The starting design is a 71-residue minibinder that lays its first helix against a transglycosylase SLT domain-containing protein from Cyanophyceae.

Target sequence: MRLLLGGMIVSLGLWTLPVQAQQVTNTQVGALVEALRLAAPKTGKTNDGLYSEWQITPGIIPSWSKQCIGKELTPQELEASPAKAREIVSCIARRELQKQYVAGNRNETTAVRRTACWWMTGNASGCNSGATATYVQRVVEFYQQQSAKKPVEPVSTSSNYRPQIPKN

Starting binder sequence: NREEEERGAALFRYFFLNALKAVEAAKKGDPGAREEIERLIEEAERKHKEYPKYVTEEFVKFLRDALEAAL

Structure prediction before any mutation:
């Protein structure tokens, strides 16, 4: 009898401690970056004083570009490079989404809400009414739509994509 | 200070969002819209003095032009 109990006890020693804080994933950051792009207020004007599809404030561009890509960009340089704009926004979004994930008790939707509120107001809280609440809810909705696209949709049809691979 | 810079940048987007909403309300004839646009411009002018890199002269001009176009 003791030999059987000894084997079971040793096996129980392999059960690890609770799961630690997870890092936000590239997929989550990508979904948030798209949500911020889609939710960005649209003016249809190139001279509205905001830069890129994320409508970045010109005064922060040198600081964010230096932080994220190791060199300062001018607003004009950022506007001319959508790829660099996406890289910089992804870098900032990752930092803030991770921060708000921890601050929001590791709830994904709470983290997205808090990050959107910070993105719009500079504070992660206080977006509970009015235009800022509407904005935050729009970001959450876009985020969820982007996340649903990332999981492979049930492909009960002939294929999960149109046959759009080059036919030639 | 990164926190201060990022708060200034967010203030710019905040004013932009509220100005766009107020201009749309003015186009619909909402009775409070003109006063709200004027209040936003005054606040943006004060914030320009505090955060000139973030609430730029160009942005304040954009707000004034939007008010004139809506009224």
């Amino acid at each position: 009898m003791r030999l059987l109990l000894g084997g079971m006890i040793v096996s129980l020693g392999l059960w690890t401690l609770p799961v630690q804080a997870q890092q936000v994933t590239n997929t989550q950051v990508g979904a948030l970056v798209e949500a911020l792009r889609l939710a960005a207020p649209k003016t249809g004007k190139t001279n509205d004083g905001l830069y890129s599809e994320w409508q970045i404030t010109p005064g922060i561009i040198p600081s964010w570009s230096k932080q994220c890509i190791g060199k300062e960009l001018t607003p004009q340089e950022l506007e001319a490079s959508p790829a660099k704009a996406r890289e910089i926004v992804s870098c900032i979004a990752r930092r803030e989404l991770q921060k708000q994930y921890v601050a929001g008790n590791r709830n994904e939707t709470t983290a997205v809400r808090r990050t959107a509120c910070w993105w719009m107001t500079g504070n992660a809280s206080g977006c509970n009414s009015g235009a800022t609440a509407t904005y935050v809810q729009r970001v959450v909705e876009f985020y969820q739509q982007q996340s649903a696209k990332k999981p492979v949709e049930p492909v009960s049809t002939s294929s999960n994509y149109r046959p759009q691979i080059p036919k030639n | 200070n990164r926190e201060e810079e990022e708060r200034g940048a967010a203030l710019f987007r905040y004013f932009f969002l509220n100005a766009l909403k107020a201009v749309e309300a003015a186009k619909k004839g909402d009775p409070g819209a003109r006063e709200e646009i004027e209040r936003l411009i005054e606040e943006a002018e004060r914030k320009h003095k505090e955060y000139p890199k973030y609430v730029t002269e160009e942005f304040v001009k954009f707000l004034r032009d939007a008010l004139e176009a809506a009224l």

Near the beginning of this helix, binder Glu6 meets target Trp64 and Arg95. In the middle, binder Ala9 and Ala10 lie close against the surface, while binder Arg13 reaches the backbone of target Trp119. Binder Phe12 and Phe16 rest on a target loop that includes Asp48 and Leu50, and binder Leu17 and Lys21 sit beside target Ala131.

All structures and effects described here are computed by a model that predicts and rates the interface, and none is measured. Each round is compared with the parent sequence, meaning the best design up to that point.

## Round 1: E5Q/E6D/F12L

Against the parent sequence, E5Q/E6D/F12L is predicted to bind far more weakly. In the parent, binder Glu5 hydrogen-bonds to target Ser63, Glu6 pairs with target Arg95, and Phe12 covers target Gly49, Leu50 and Thr57. The variant cannot be placed reliably, so the loss cannot be traced to one substitution.

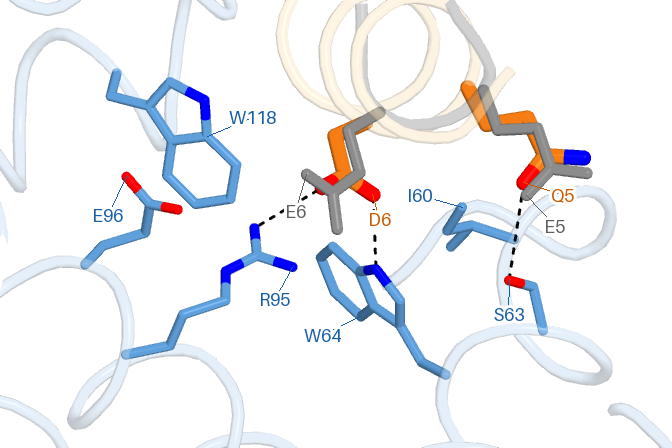
E6D and E5Q near target Ser63, Trp64 and Arg95, with old side chains in gray, new ones in orange and target residues in blue. Each close-up shows one of several predicted models, with close polar atoms joined by dashes; the text counts only contacts that most of the models share.

## Round 2: L17F

If L17F is introduced, predicted binding stays about the same. Binder Leu17 lies against target Met120, Ala131 and Tyr135, whereas phenylalanine keeps Met120 and otherwise meets target Pro41, Leu50 and Gln55. One patch of packing seems to compensate for the other, and leucine is retained.

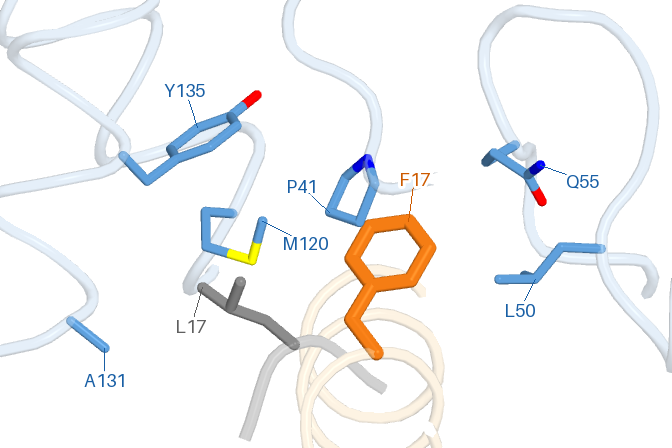
L17F among target Pro41, Leu50, Gln55, Met120, Ala131 and Tyr135.

## Round 3: F59V

When F59V enters the parent sequence, modelled binding is essentially unchanged. Neither side chain at this position in the binder's third helix makes lasting contact with the target. Packing around binder Phe16 and Leu17 rearranges with no evident net effect, and the substitution is not kept.

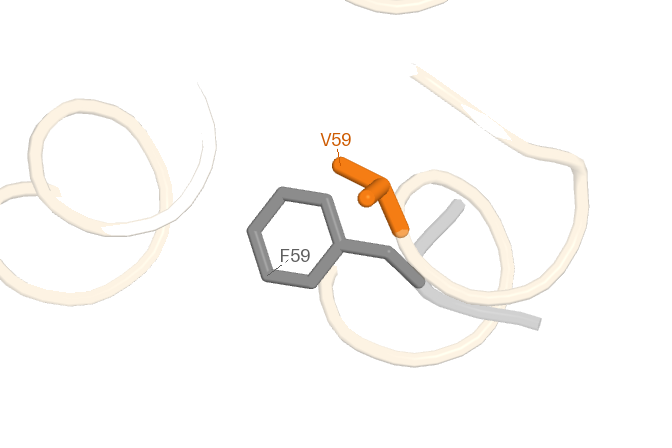
F59V, with the old binder overlaid on the new pose and no target residue near enough to draw.

## Round 4: K21A

K21A is predicted to give a far better binder than the parent sequence. Binder Lys21 presses against target Ala131, while alanine only grazes it. Since less contact does better, a plausible inference is that a long, charged side chain is costly to fit or to strip of water beside this nonpolar residue. K21A is carried forward.

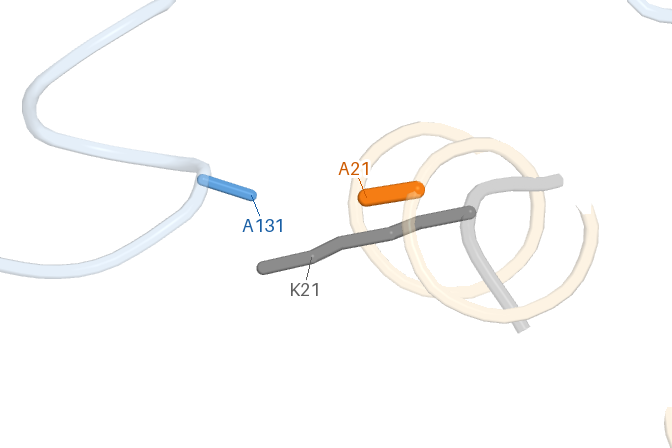
K21A beside target Ala131.

## Round 5: E6Q

The prediction is that E6Q greatly weakens binding. Binder Glu6 forms a salt bridge with target Arg95, hydrogen-bonds to target Trp64, and lies against both that ring and target Trp118. Glutamine keeps only the Trp118 contact. Because the two side chains are nearly the same size, the carboxylate appears to be what matters, despite the like charge of target Glu96 nearby. Glu6 stays.

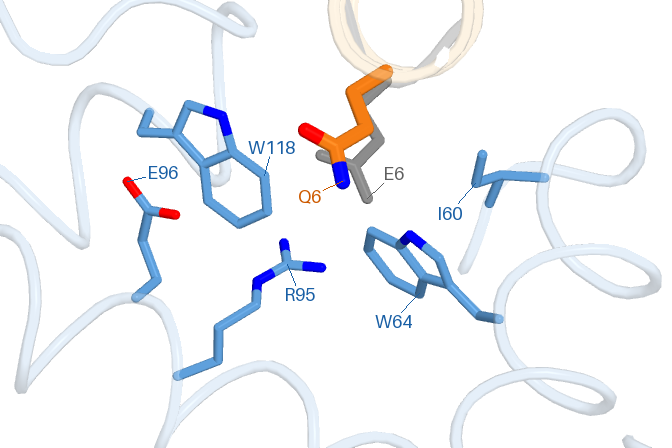
E6Q with target Trp64, Arg95, Glu96 and Trp118.

## Round 6: E6Q/R13V/A21T

Carrying E6Q/R13V/A21T, the binder is expected to attach far less firmly. No dependable pose emerges. E6Q is already costly alone, and valine cannot supply the side-chain hydrogen bond from binder Arg13 to the backbone of target Trp119. The effect of threonine at binder position 21 is unresolved, and the parent sequence stands.

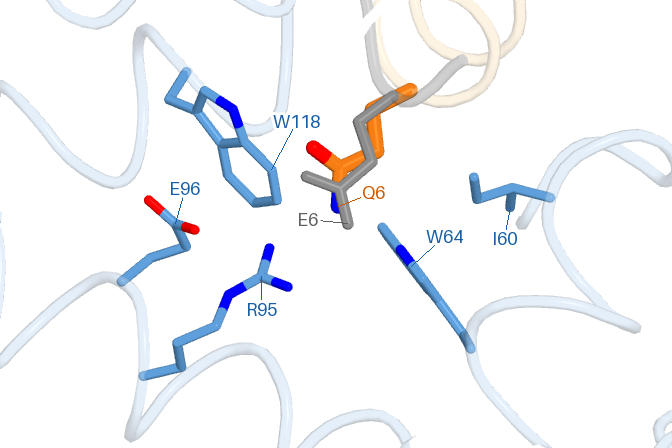
The E6Q site of this variant, with target Ile60, Trp64, Arg95 and Trp118.

## Round 7: E6R/A9V/F62Y

Relative to the parent sequence, E6R/A9V/F62Y has much weaker computed binding. The pose shifts: binder residue 6 leaves target Trp64 and Arg95 for Gly122 and Asn123, and binder residue 9 moves from target Thr57 and Ile60 to Trp64 and Trp119. Charge reversal and added bulk may both displace the helix. Binder Glu5 takes over the bonds to target Trp64 and Arg95, and binder Tyr62 settles against the target loop, but this does not compensate and the set is dropped.

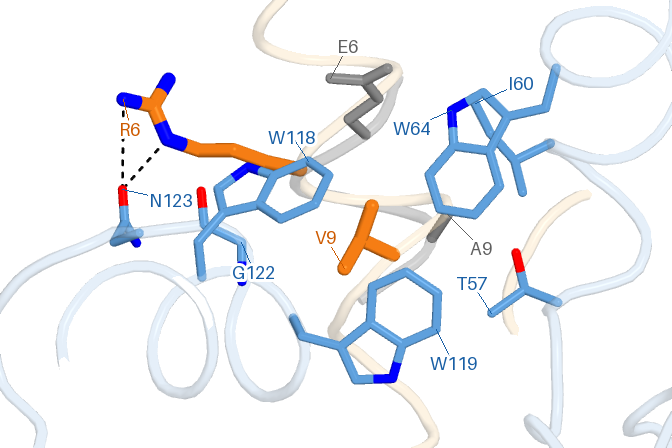
E6R and A9V with target Thr57, Ile60, Trp64, Trp119, Gly122 and Asn123.

## Round 8: R13M

If R13M is introduced, the modelled result is a large impairment. Methionine preserves packing against target Met120 but loses the contacts with target Trp119, including the backbone hydrogen bond. Binder Ala9 also loses its hold on target Thr57. Arginine's polar tip probably helps seat the helix in a way that a nonpolar chain cannot, and Arg13 is retained.

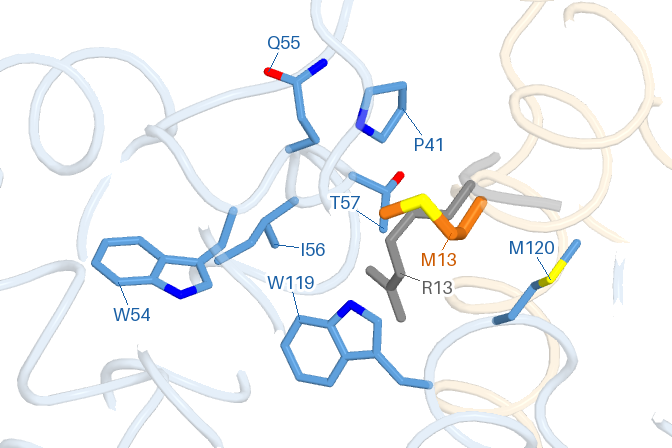
R13M with target Gln55, Thr57, Trp119 and Met120.

## Round 9: R13W/L20Y

When R13W/L20Y is introduced, predicted binding is sharply weakened. In the parent sequence, binder Arg13 engages target Trp119 and Met120, and binder Leu20 touches target Pro41 and Lys42. The variant has no trustworthy placement and is discarded. Losing arginine could suffice, given round 8, although tyrosine may contribute.

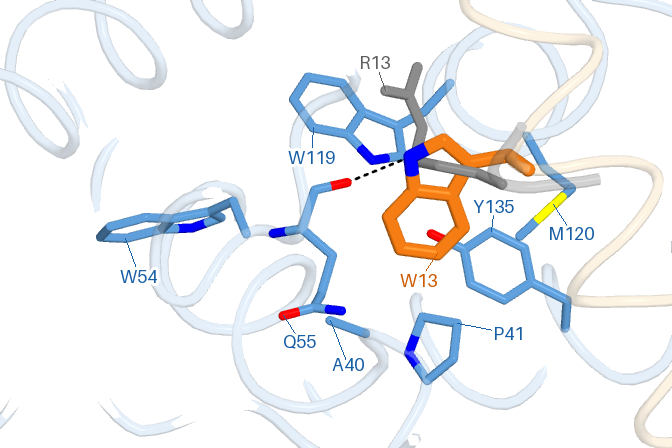
R13W with target Pro41, Gln55, Trp119, Met120 and Tyr135.

## Round 10: E6F/R13I/N18F

E6F/R13I/N18F is expected to make a far poorer binder than the parent sequence. It removes the charged groups of binder Glu6 and Arg13 and adds a ring where binder Asn18 skims target Ala131 and Thr132. The new contacts are too uncertain to describe, but the result agrees with rounds 5 and 8. Nothing is carried forward.

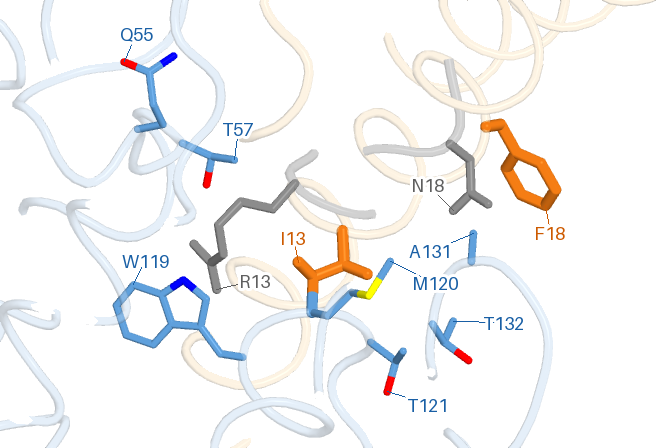
R13I and N18F with target Trp119, Met120, Ala131 and Thr132.

## Round 11: A9G/A10S

The expectation is that A9G/A10S weakens binding severely. In the parent sequence, binder Ala9 fits against target Thr57 and Ile60, and binder Ala10 against target Thr121. Glycine removes a methyl group and tends to destabilize helices, while serine adds polarity. Without a reliable pose these explanations remain tentative, and both alanines stay.

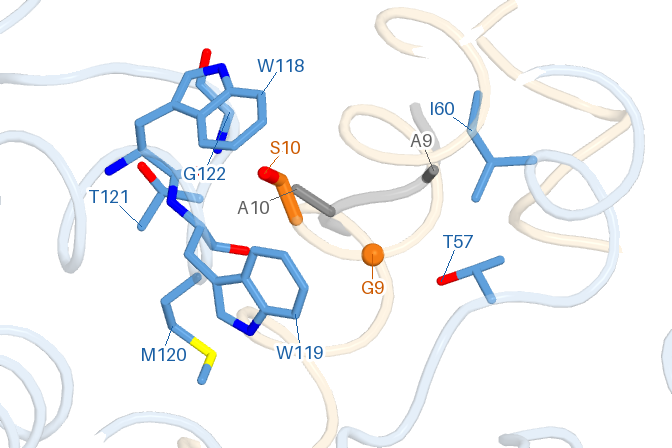
A10S and A9G overlaid on the earlier design's pose, with target Thr57, Ile60 and Thr121.

## Round 12: F12Y/F16V

Carrying F12Y/F16V, the binder is predicted to attach more firmly. Binder Tyr12 still covers target Gly49, Leu50 and Thr57, though no longer Pro58, and binder Val16 only brushes the loop on which phenylalanine rested. Binder Arg13 gains a hydrogen bond to the backbone of target Gln55, perhaps because it has more room. Neither substitution can be credited alone, and both are carried forward.

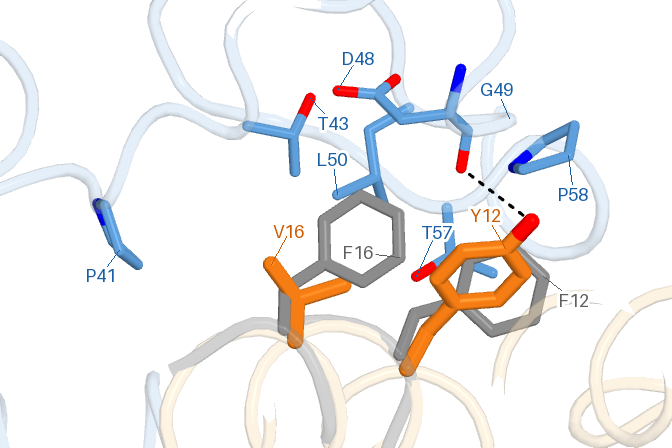
F12Y and F16V with target Thr43, Asp48, Gly49, Leu50 and Thr57.

## Round 13: R2E/A10S/Y12F

Compared with the parent sequence, R2E/A10S/Y12F is weaker in predicted binding. Binder Glu2 removes a like-charge pairing with target Arg95 but makes little contact, Ser10 adds hydrogen bonds to the backbone of target Trp118 and Trp119, and binder Phe12 keeps tyrosine's partners. Binder Phe62 loses its packing against the target loop. These mixed changes give no clear explanation, and the variant is set aside.

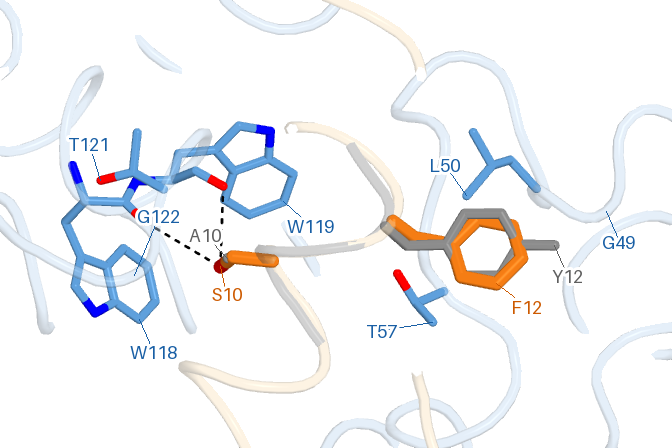
Y12F and A10S with target Gly49, Leu50, Trp118, Trp119 and Thr121.

## Round 14: A66L

If A66L is introduced, no appreciable change in binding is computed. Neither alanine nor leucine at this site in the binder's third helix consistently reaches the target, which probably explains the indifference. The parent sequence stands.

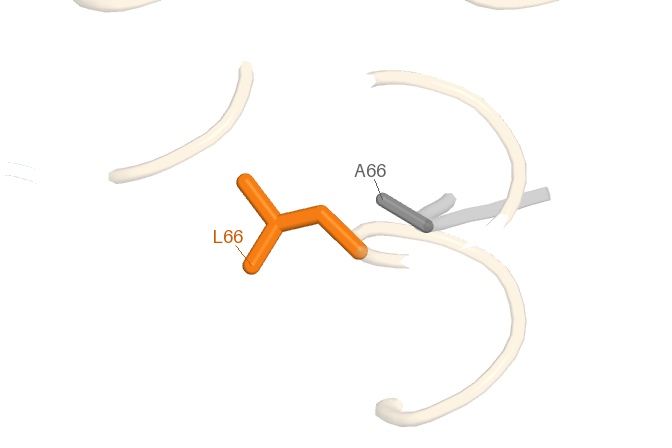
A66L, with no target residue close enough to be shown.

## Round 15: E5Q/E6K

When E5Q/E6K is placed in the parent sequence, modelled binding is weakened. Binder residue 5 loses its faint contact with target Ile60 and Ser63. Binder Lys6 gives up glutamate's bonds to target Trp64 and Arg95 and lies near the like charge of target Lys99. Position 6 is the likelier cause, given round 5, and neither substitution is kept.

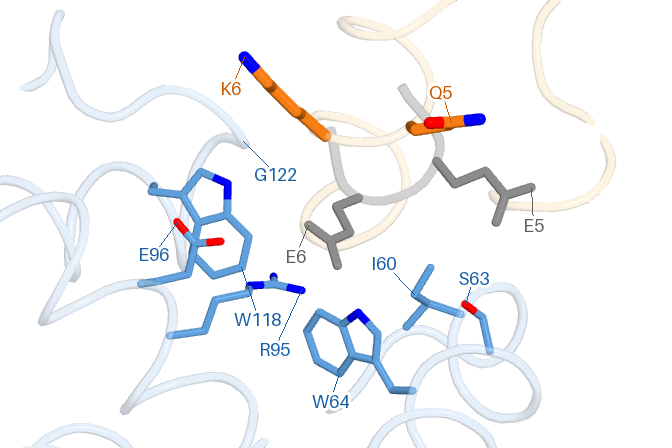
E6K and E5Q with target Ile60, Ser63, Trp64 and Arg95.

## Round 16: R2W/E6F/A9I

R2W/E6F/A9I is predicted to yield a much poorer binder than the parent sequence. Both new rings touch target Trp118, but the salt bridge and hydrogen bond of binder Glu6 disappear. Binder Ile9 also lacks alanine's backbone hydrogen bond to target Thr57. Added hydrophobic bulk apparently cannot replace these polar contacts, and the set is dropped.

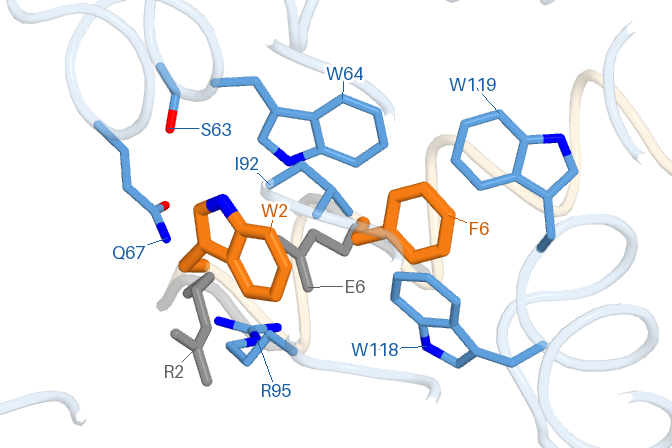
E6F and R2W with target Trp64, Gln67, Arg95 and Trp118.

## Round 17: R7K/Y12R/V16R

The prediction is that R7K/Y12R/V16R greatly strengthens binding. Where valine hardly reached the loop, binder Arg16 forms a salt bridge with target Asp48 and hydrogen-bonds to target Thr43, Gln55 and the Pro41 backbone. Binder Arg12 keeps the packing against target Leu50 and Thr57 and adds a hydrogen bond to the backbone of target Gly49. Binder Lys7 stays against target Gly122 and gains a hydrogen bond to target Asn123.

The loop's carbonyls and acidic side chain plausibly suit long, positively charged hydrogen-bond donors, although the share of each substitution is unknown. All three are kept.

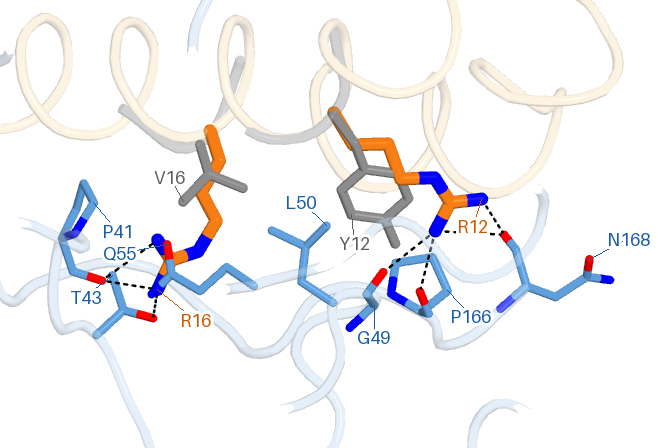
Y12R and V16R with target Pro41, Thr43, Gly49, Leu50 and Gln55.

## The resulting design and the target's preferences

The best design overall comes from round 17. It differs from the start by R7K/F12R/F16R/K21A, has a confidently modelled interface, and is predicted to bind far better.

Final binder sequence: NREEEEKGAALRRYFRLNALAAVEAAKKGDPGAREEIERLIEEAERKHKEYPKYVTEEFVKFLRDALEAAL

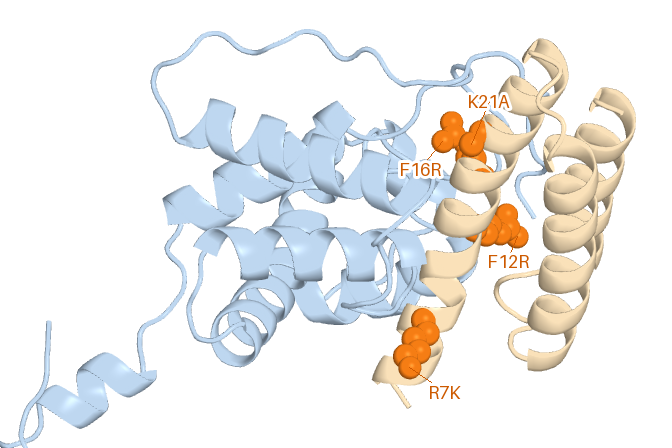
The final complex, with the target in pale blue, the binder in pale orange and side chains that differ from the start as orange spheres.

The predictions favor a binder whose first helix carries the interface through well-placed charged side chains. The clearest evidence, from single substitutions, supports glutamate at position 6, facing target Trp64 and Arg95, and arginine at 13, reaching the backbone of target Gln55 and Trp119. Arginines at 12 and 16 along the target's Asp48 loop, with lysine at 7 beside target Asn123, are favored as a group.

Around these anchors, the predictions prefer alanine to lysine at binder position 21 and accept either leucine or phenylalanine at 17. Alanine also appears suited to the close-fitting positions 9 and 10, although they change only in combinations. The substitutions at 59 and 66, away from the interface, make little difference. The changes to avoid are neutralizing or reversing the charge at 6, placing a hydrophobic residue at 13 and, less certainly, putting glycine or a branched side chain at 9 or serine at 10.